Scientist: Which surface of the target does this nanobody cover?

Colleague: It covers exposed strands and neighboring helical and loop segments of TsaE, a tRNA threonylcarbamoyladenosine biosynthesis protein. All structures and binding effects here are computed, and none has been tested experimentally.

Scientist: The target sequence is: MNNPPSLRHPSAPATSRPPVEAVGQRWQGDWPDEAATMAFAQRLASSPAIVNATLTLHGDLGAGKTTLVRHLLRALGVEGRIKSPTYAVVEPHQSQRCALLPGGELLHIWHFDFYRFTDPREWEDAGFRELFAAPGLKLVEWPERAAGYLPPVDADIHIQTDPMYTPSIDLELDEASPDERSVVMNAFTPAGQQLLAALTA

The starting nanobody is: QVQLQESGGGLVQAGGSLRLSCAASGYLSDDYGMGWYRQAPGKEREFVAAITWFGVTLYADSVKGRFTISRDNAKNTVYLQMNSLKPEDTAVYYCAAINIRLLKPKYWGQGTQVTVSS

Structure prediction before any mutation:
Amino acid sequence: MNNPPSLRHPSAPATSRPPVEAVGQRWQGDWPDEAATMAFAQRLASSPAIVNATLTLHGDLGAGKTTLVRHLLRALGVEGRIKSPTYAVVEPHQSQRCALLPGGELLHIWHFDFYRFTDPREWEDAGFRELFAAPGLKLVEWPERAAGYLPPVDADIHIQTDPMYTPSIDLELDEASPDERSVVMNAFTPAGQQLLAALTA
Amino acid sequence: QVQLQESGGGLVQAGGSLRLSCAASGYLSDDYGMGWYRQAPGKEREFVAAITWFGVTLYADSVKGRFTISRDNAKNTVYLQMNSLKPEDTAVYYCAAINIRLLKPKYWGQGTQVTVSS
Repeated sequence: MNNPPSLRHPSAPATSRPPVEAVGQRWQGDWPDEAATMAFAQRLASSPAIVNATLTLHGDLGAGKTTLVRHLLRALGVEGRIKSPTYAVVEPHQSQRCALLPGGELLHIWHFDFYRFTDPREWEDAGFRELFAAPGLKLVEWPERAAGYLPPVDADIHIQTDPMYTPSIDLELDEASPDERSVVMNAFTPAGQQLLAALTA
Repeated sequence: QVQLQESGGGLVQAGGSLRLSCAASGYLSDDYGMGWYRQAPGKEREFVAAITWFGVTLYADSVKGRFTISRDNAKNTVYLQMNSLKPEDTAVYYCAAINIRLLKPKYWGQGTQVTVSS
């Protein structure tokens, strides 16, 4: 029989636990591979709440934060080479092809990476905290390096490698992969809650 | 090698308006935006407004709704239209060229005095 694919939420077999809340400020699921990361990004990009959201991304180096950002930027219509702010604090992006905005309107996206950020006072002294009030999507990697200087955010996303994954043990778990991620998203605002709704049925 | 020249400061009564200009000469890469900072006597320099090279405007909460930043690309000039001025807007106003990717002001003008009398 045909199960219609839903691009709006993760499939039930990828979820290792039932959701904690029925009307949630929290979503939980798994990304078994990069295609799942892309599907997650596409669901977020389908919600009108994304266009002015502020989202923080949490996880160790290599957990998939920048991969999620790349897929989200593509889903929102950013073209060309996507640079990450490796030595800068922020990389601005623009999209003229975002379907969520009226034709011709420019979506601004601000990709922050505080990994190399060593003095939070430079941020405050320069007055750039107002950037989070500017139009557009704000994506923040390593927000803990700027703790105390960020405004309240709409949602956070936590990405972790499955700690029980042991690829050298060949049991009935051979469909598990080193790319598998456990993901939690928590919403803190009505916009965040709308983003969670895009992830669920 | 970048030089920034402010103009348009002066004395104005509360409730009045002023328009500041900042002309940039020399080379600025596409990474630079332009903005305004101000410093009142006895206080730290504070951010007022900025405009990025791709047109996004930023404002400090204290001036939002009263001040408007704009850019004339042909003249390489930015403007700060200041309406509904208050005595607490009294300060030296500095134009700055701001590296947006580094979030750092890199070049500064000499400043222009704005005095708002009650």

Numbering is sequential along each chain, with no antibody scheme. If Y59F/L102Y were the only difference from the start, would binding remain the same?

Colleague: No, it is predicted to decrease. Binder Tyr59 in CDR2 originally grazes target Glu130, and Leu102 in CDR3 rests on target Ala88. The variant cannot be placed reliably, and neither mutation can be blamed alone. The start remains the incumbent, our best so far.

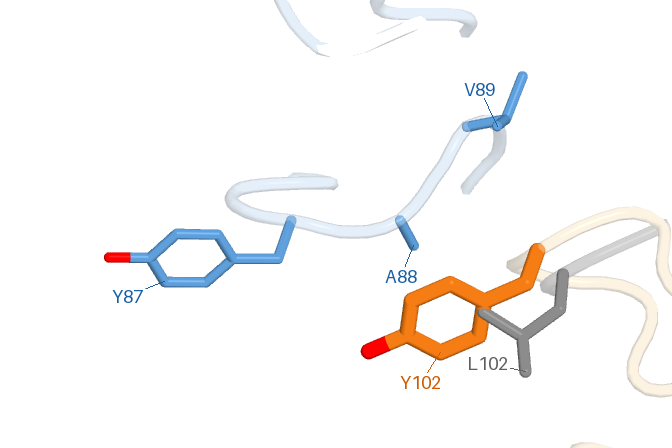
L102Y is shown near target Tyr87, Ala88 and Val89, with the old side chain gray, the new one orange and target residues blue. Throughout, dashed lines are the polar contacts of just the one model drawn; the text counts only contacts that most of the models share.

Scientist: Does K104G reduce the binder's affinity?

Colleague: Yes, predicted affinity falls sharply. Binder Lys104 only brushes target Glu122, which hardly explains the loss, and the variant's placement is uncertain. Glycine may make CDR3 too flexible.

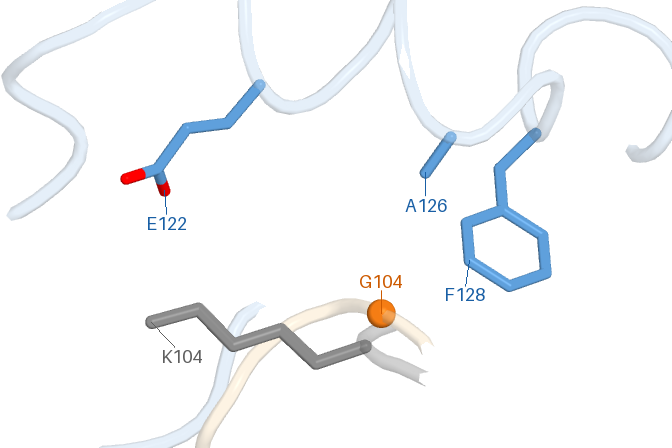
K104G is laid onto the earlier design's pose, beside target Glu122, Ala126 and Phe128.

Scientist: How does T52I/I100L change binding?

Colleague: It boosts predicted binding, giving a new incumbent. Binder Thr52 only skims target Trp110, whereas Ile52 packs against it. Binder Ile100 grazes target Val90 and Trp110, whereas Leu100 meets Phe128. Binder Trp53 also settles against target Val90, Pro92 and Trp110, although binder Phe54 leaves Trp110 and Arg101 loses its backbone hydrogen bond to Val90. Better hydrophobic packing probably helps, but the credit belongs to the pair.

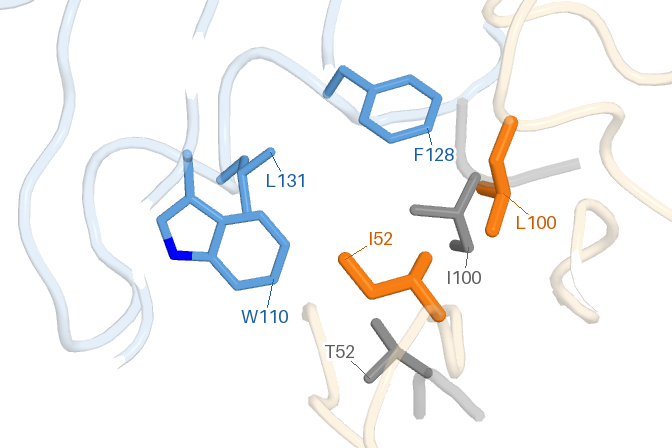
T52I/I100L is shown with target Trp110, Phe128 and Leu131.

Scientist: Does the I52F/R101N variant outperform that incumbent?

Colleague: No, it is predicted to underperform. Binder Phe52 loses isoleucine's hold on target Trp110. Binder Asn101 gains hydrogen bonds to the backbone of target Val90, but trades arginine's salt bridge with target Glu91 for a hydrogen bond. Either mutation could be responsible.

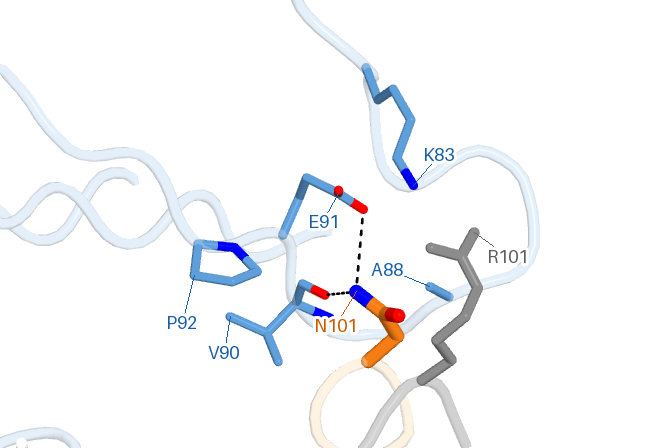
R101N is shown with target Lys83, Ala88, Val90, Glu91 and Pro92.

Scientist: If P105D were the only change to the incumbent, would binding stay the same?

Colleague: No, it is predicted to increase greatly, so the mutation is kept. Binder Pro105 lies against target Ala126, while Asp105 has no stable target contact. Elsewhere, binder Tyr37 and Phe47 release Ala126 and Leu100 takes it up. Target Asp125 gains a salt bridge with binder Arg45 and packing from Ile98. The benefit seems indirect, perhaps because replacing a rigid proline lets CDR3 settle differently.

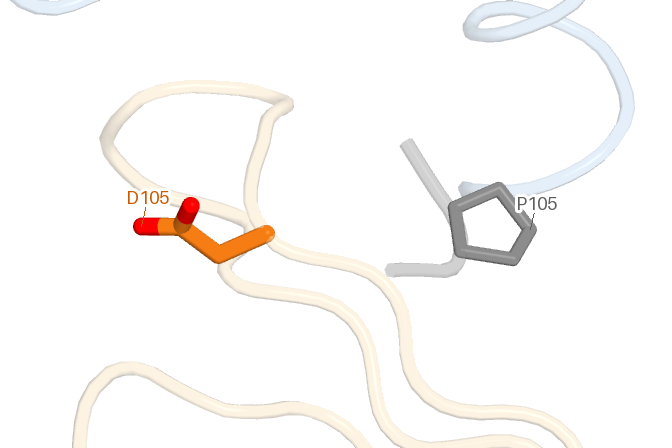
P105D is shown with the old binder laid onto the new pose and no target residue close enough to draw.

Scientist: Does L100K reduce affinity relative to this new incumbent?

Colleague: Yes, it greatly reduces predicted affinity. Like leucine, binder Lys100 touches target Ala126, and it adds a hydrogen bond to that residue's backbone. The bond probably cannot repay the cost of partly shielding a charge from water.

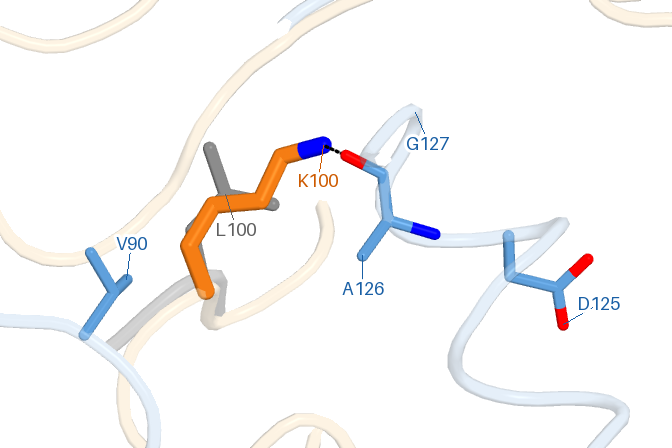
L100K is shown with target Val90, Asp125, Ala126 and Gly127.

Scientist: Explain briefly how R101E changes binding.

Colleague: It erodes predicted binding. Binder Arg101 forms a salt bridge with target Glu91. Glutamate keeps the packing on target Ala88 and the backbone bond with Val89, and pairs with target Lys83, but it puts a negative charge beside Glu91. The new pairing apparently fails to compensate.

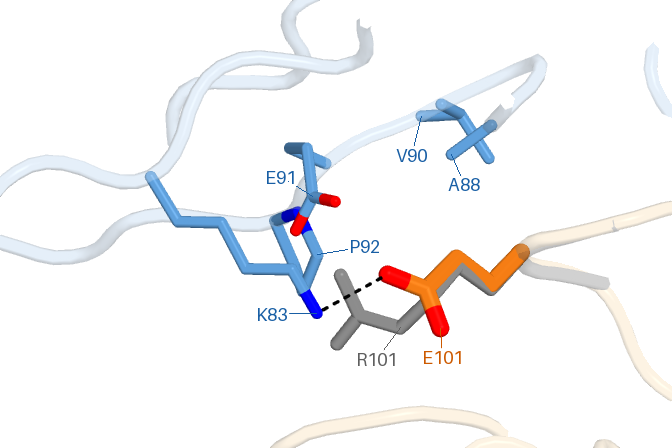
R101E is shown with target Lys83, Ala88, Val90, Glu91 and Pro92.

Scientist: Does the L100F variant outperform the incumbent?

Colleague: No, it underperforms in the predictions. Binder Phe100 keeps leucine's contact with target Ala126 and reaches Phe128, but binder Arg45 and Ile98 lose target Asp125, and binder Leu103 loses target Phe117. The larger ring may fit only at the expense of other contacts.

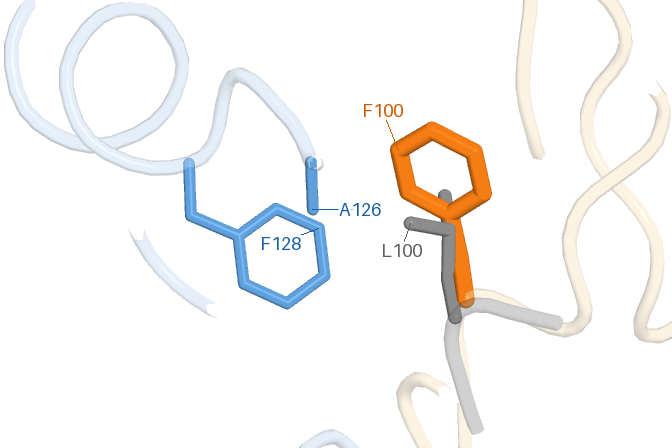
L100F is shown with target Ala126 and Phe128.

Scientist: With L100H as the only difference, would binding remain the same?

Colleague: Yes, predicted binding is about the same, and the incumbent keeps leucine. Binder His100 preserves the packing on target Ala126 and adds a hydrogen bond to its backbone. Lysine makes those contacts too, so histidine may be tolerated because it is compact and can stay neutral.

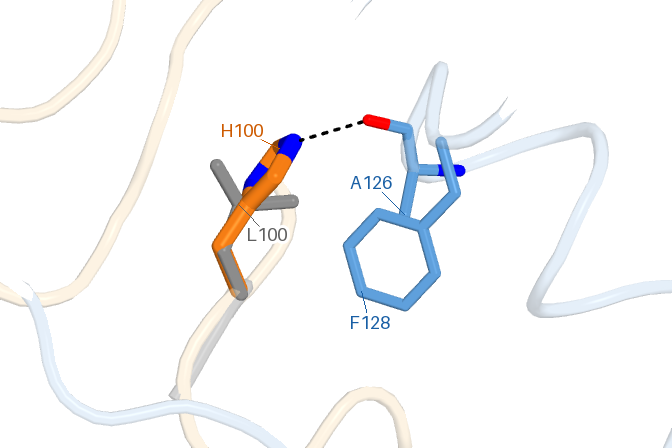
L100H is shown with target Ala126 and Phe128.

Scientist: In the next round, does I52L/Y59E reduce affinity?

Colleague: Yes, it reduces predicted affinity. Binder Ile52 sits against target Trp110, whereas Leu52 only skims Trp110 and Leu131. Binder position 59 grazes target Glu130 with either side chain. Looser packing is a plausible cause, as is added negative charge near Glu130, and this round cannot separate them.

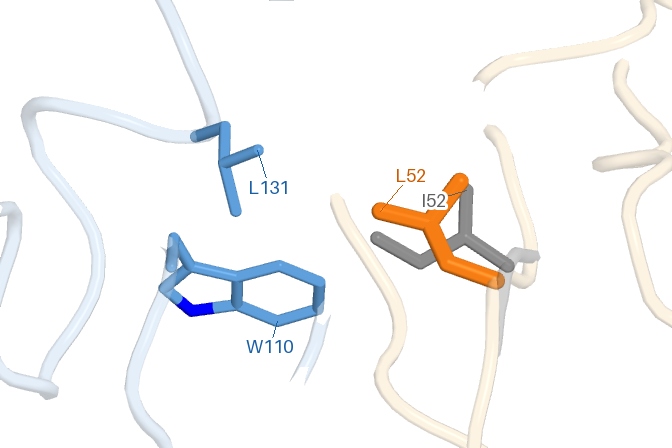
I52L is shown with target Trp110 and Leu131.

Scientist: What does T57L do to binding?

Colleague: It leaves predicted binding essentially as is, so the incumbent stands. Neither threonine nor leucine at this CDR2 position holds on to the target. Binder Phe47 gains a backbone hydrogen bond to target Glu124, with no evident benefit.

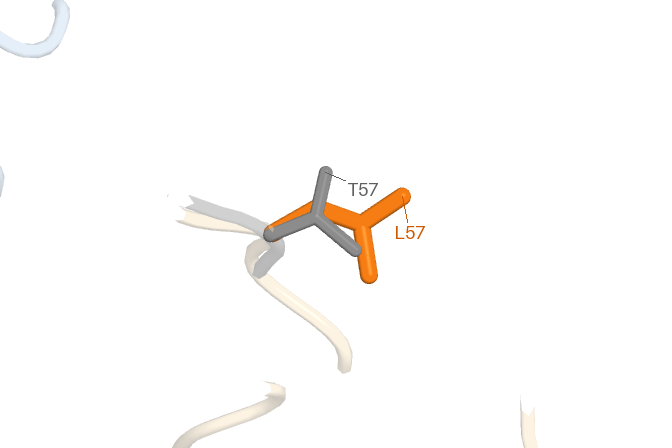
T57L is shown with no target residue near enough to draw.

Scientist: Does the L100A variant bind better than the incumbent?

Colleague: No, it is expected to bind worse. Binder Ala100 gives up leucine's packing on target Ala126 and merely brushes Val90, while binder Leu103 loses target Phe117. A methyl group seems too small to fill the space.

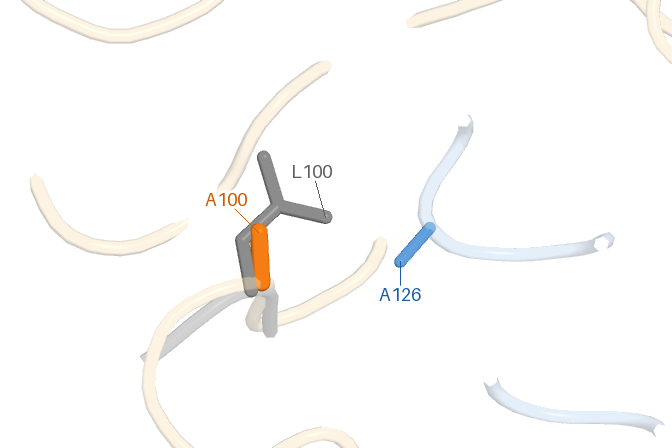
L100A is shown with target Ala126.

Scientist: If F54I were the only change, would binding hold steady?

Colleague: No, it is predicted to drop steeply. Binder Phe54 in CDR2 spreads across target Pro92, His93, Gln94, His108 and Trp110, while isoleucine retains only Gln94. A broad, flat ring appears to suit this strand surface much better than a shorter, branched chain.

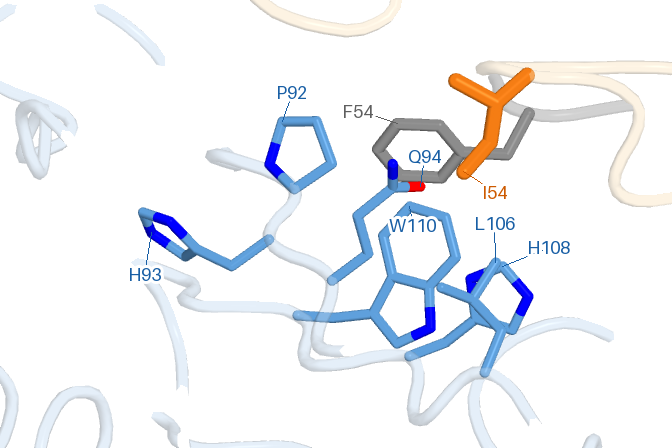
F54I is shown with target Pro92, His93, Gln94, Leu106, His108 and Trp110.

Scientist: Does L58W lower the binder's affinity?

Colleague: Yes, computed affinity is far lower. Binder Leu58 in CDR2 lies against target Glu130 and Leu131. Tryptophan keeps both, reaches target Trp110 and hydrogen-bonds to the backbone of Gly127. However, binder Trp53 loses target Val90, Pro92 and Trp110, suggesting that the added bulk disrupts more valuable packing than it supplies.

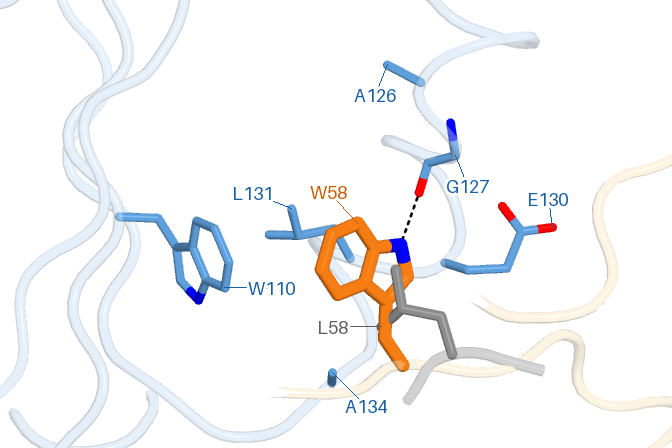
L58W is shown with target Trp110, Gly127, Glu130 and Leu131.

Scientist: How does I52V affect binding?

Colleague: It weakens predicted binding. Valine is one carbon smaller than binder Ile52 and scarcely reaches target Trp110, where isoleucine packs. Binder Trp108 also loses target Asp125. This single mutation suggests that isoleucine's reach matters.

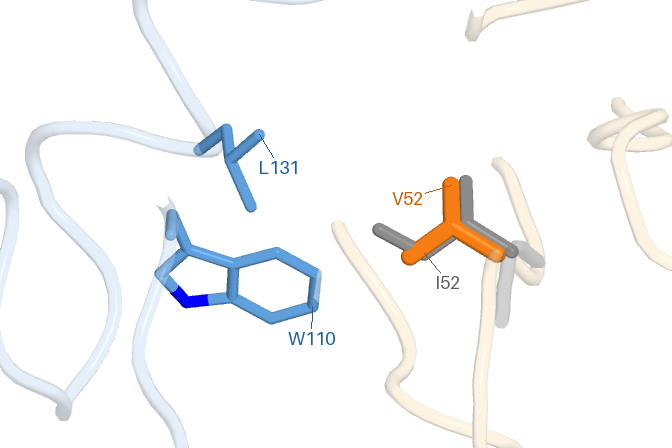
I52V is shown with target Trp110 and Leu131.

Scientist: Which design is best overall?

Colleague: The one carrying T52I/I100L/P105D, which is predicted to bind far better than the start and has a confidently modeled interface. Its sequence is: QVQLQESGGGLVQAGGSLRLSCAASGYLSDDYGMGWYRQAPGKEREFVAAIIWFGVTLYADSVKGRFTISRDNAKNTVYLQMNSLKPEDTAVYYCAAINLRLLKDKYWGQGTQVTVSS

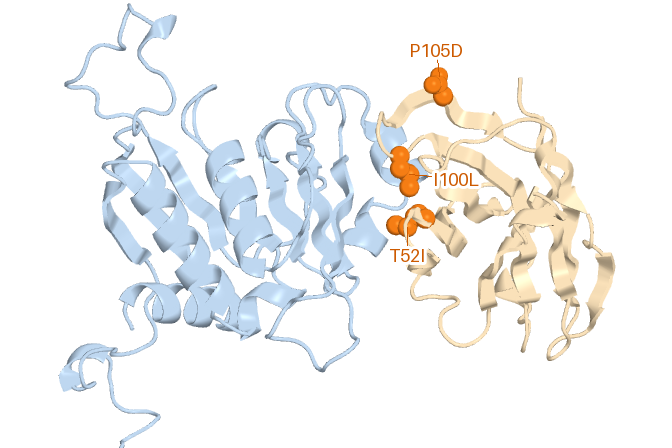
The whole final complex is shown with the target pale blue, the binder pale orange and side chains that differ from the start as orange spheres.

Scientist: So what does this target want from a binder?

Colleague: The predictions favor closely fitted hydrophobic side chains over the target strands around Pro92 and Trp110. CDR2 supplies them through Ile52, Val56 and the rings of Trp53 and Phe54, with a moderately sized Leu58 against target Glu130 and Leu131.

In CDR3, they favor a positive Arg101 that pairs with target Glu91 and bonds to the backbone of Val89, plus a medium-sized, neutral residue at binder position 100, leucine or histidine, against target Ala126. Binder Leu102 covers target Ala88, and Leu103 reaches target Phe117 and Phe128. Aspartate is preferred to proline at binder position 105, apparently indirectly. In that design, binder Tyr37, Arg45, Ile98, Lys106 and Trp108 surround target Asp125, with the arginine and lysine forming salt bridges.

On the binder, the predictions argue against glycine at 104, a negative charge at 101, lysine, phenylalanine or alanine at 100, shortening Ile52, losing the ring at 54 and tryptophan at 58. They favor preserving the fit of the whole interface over adding contacts at one position.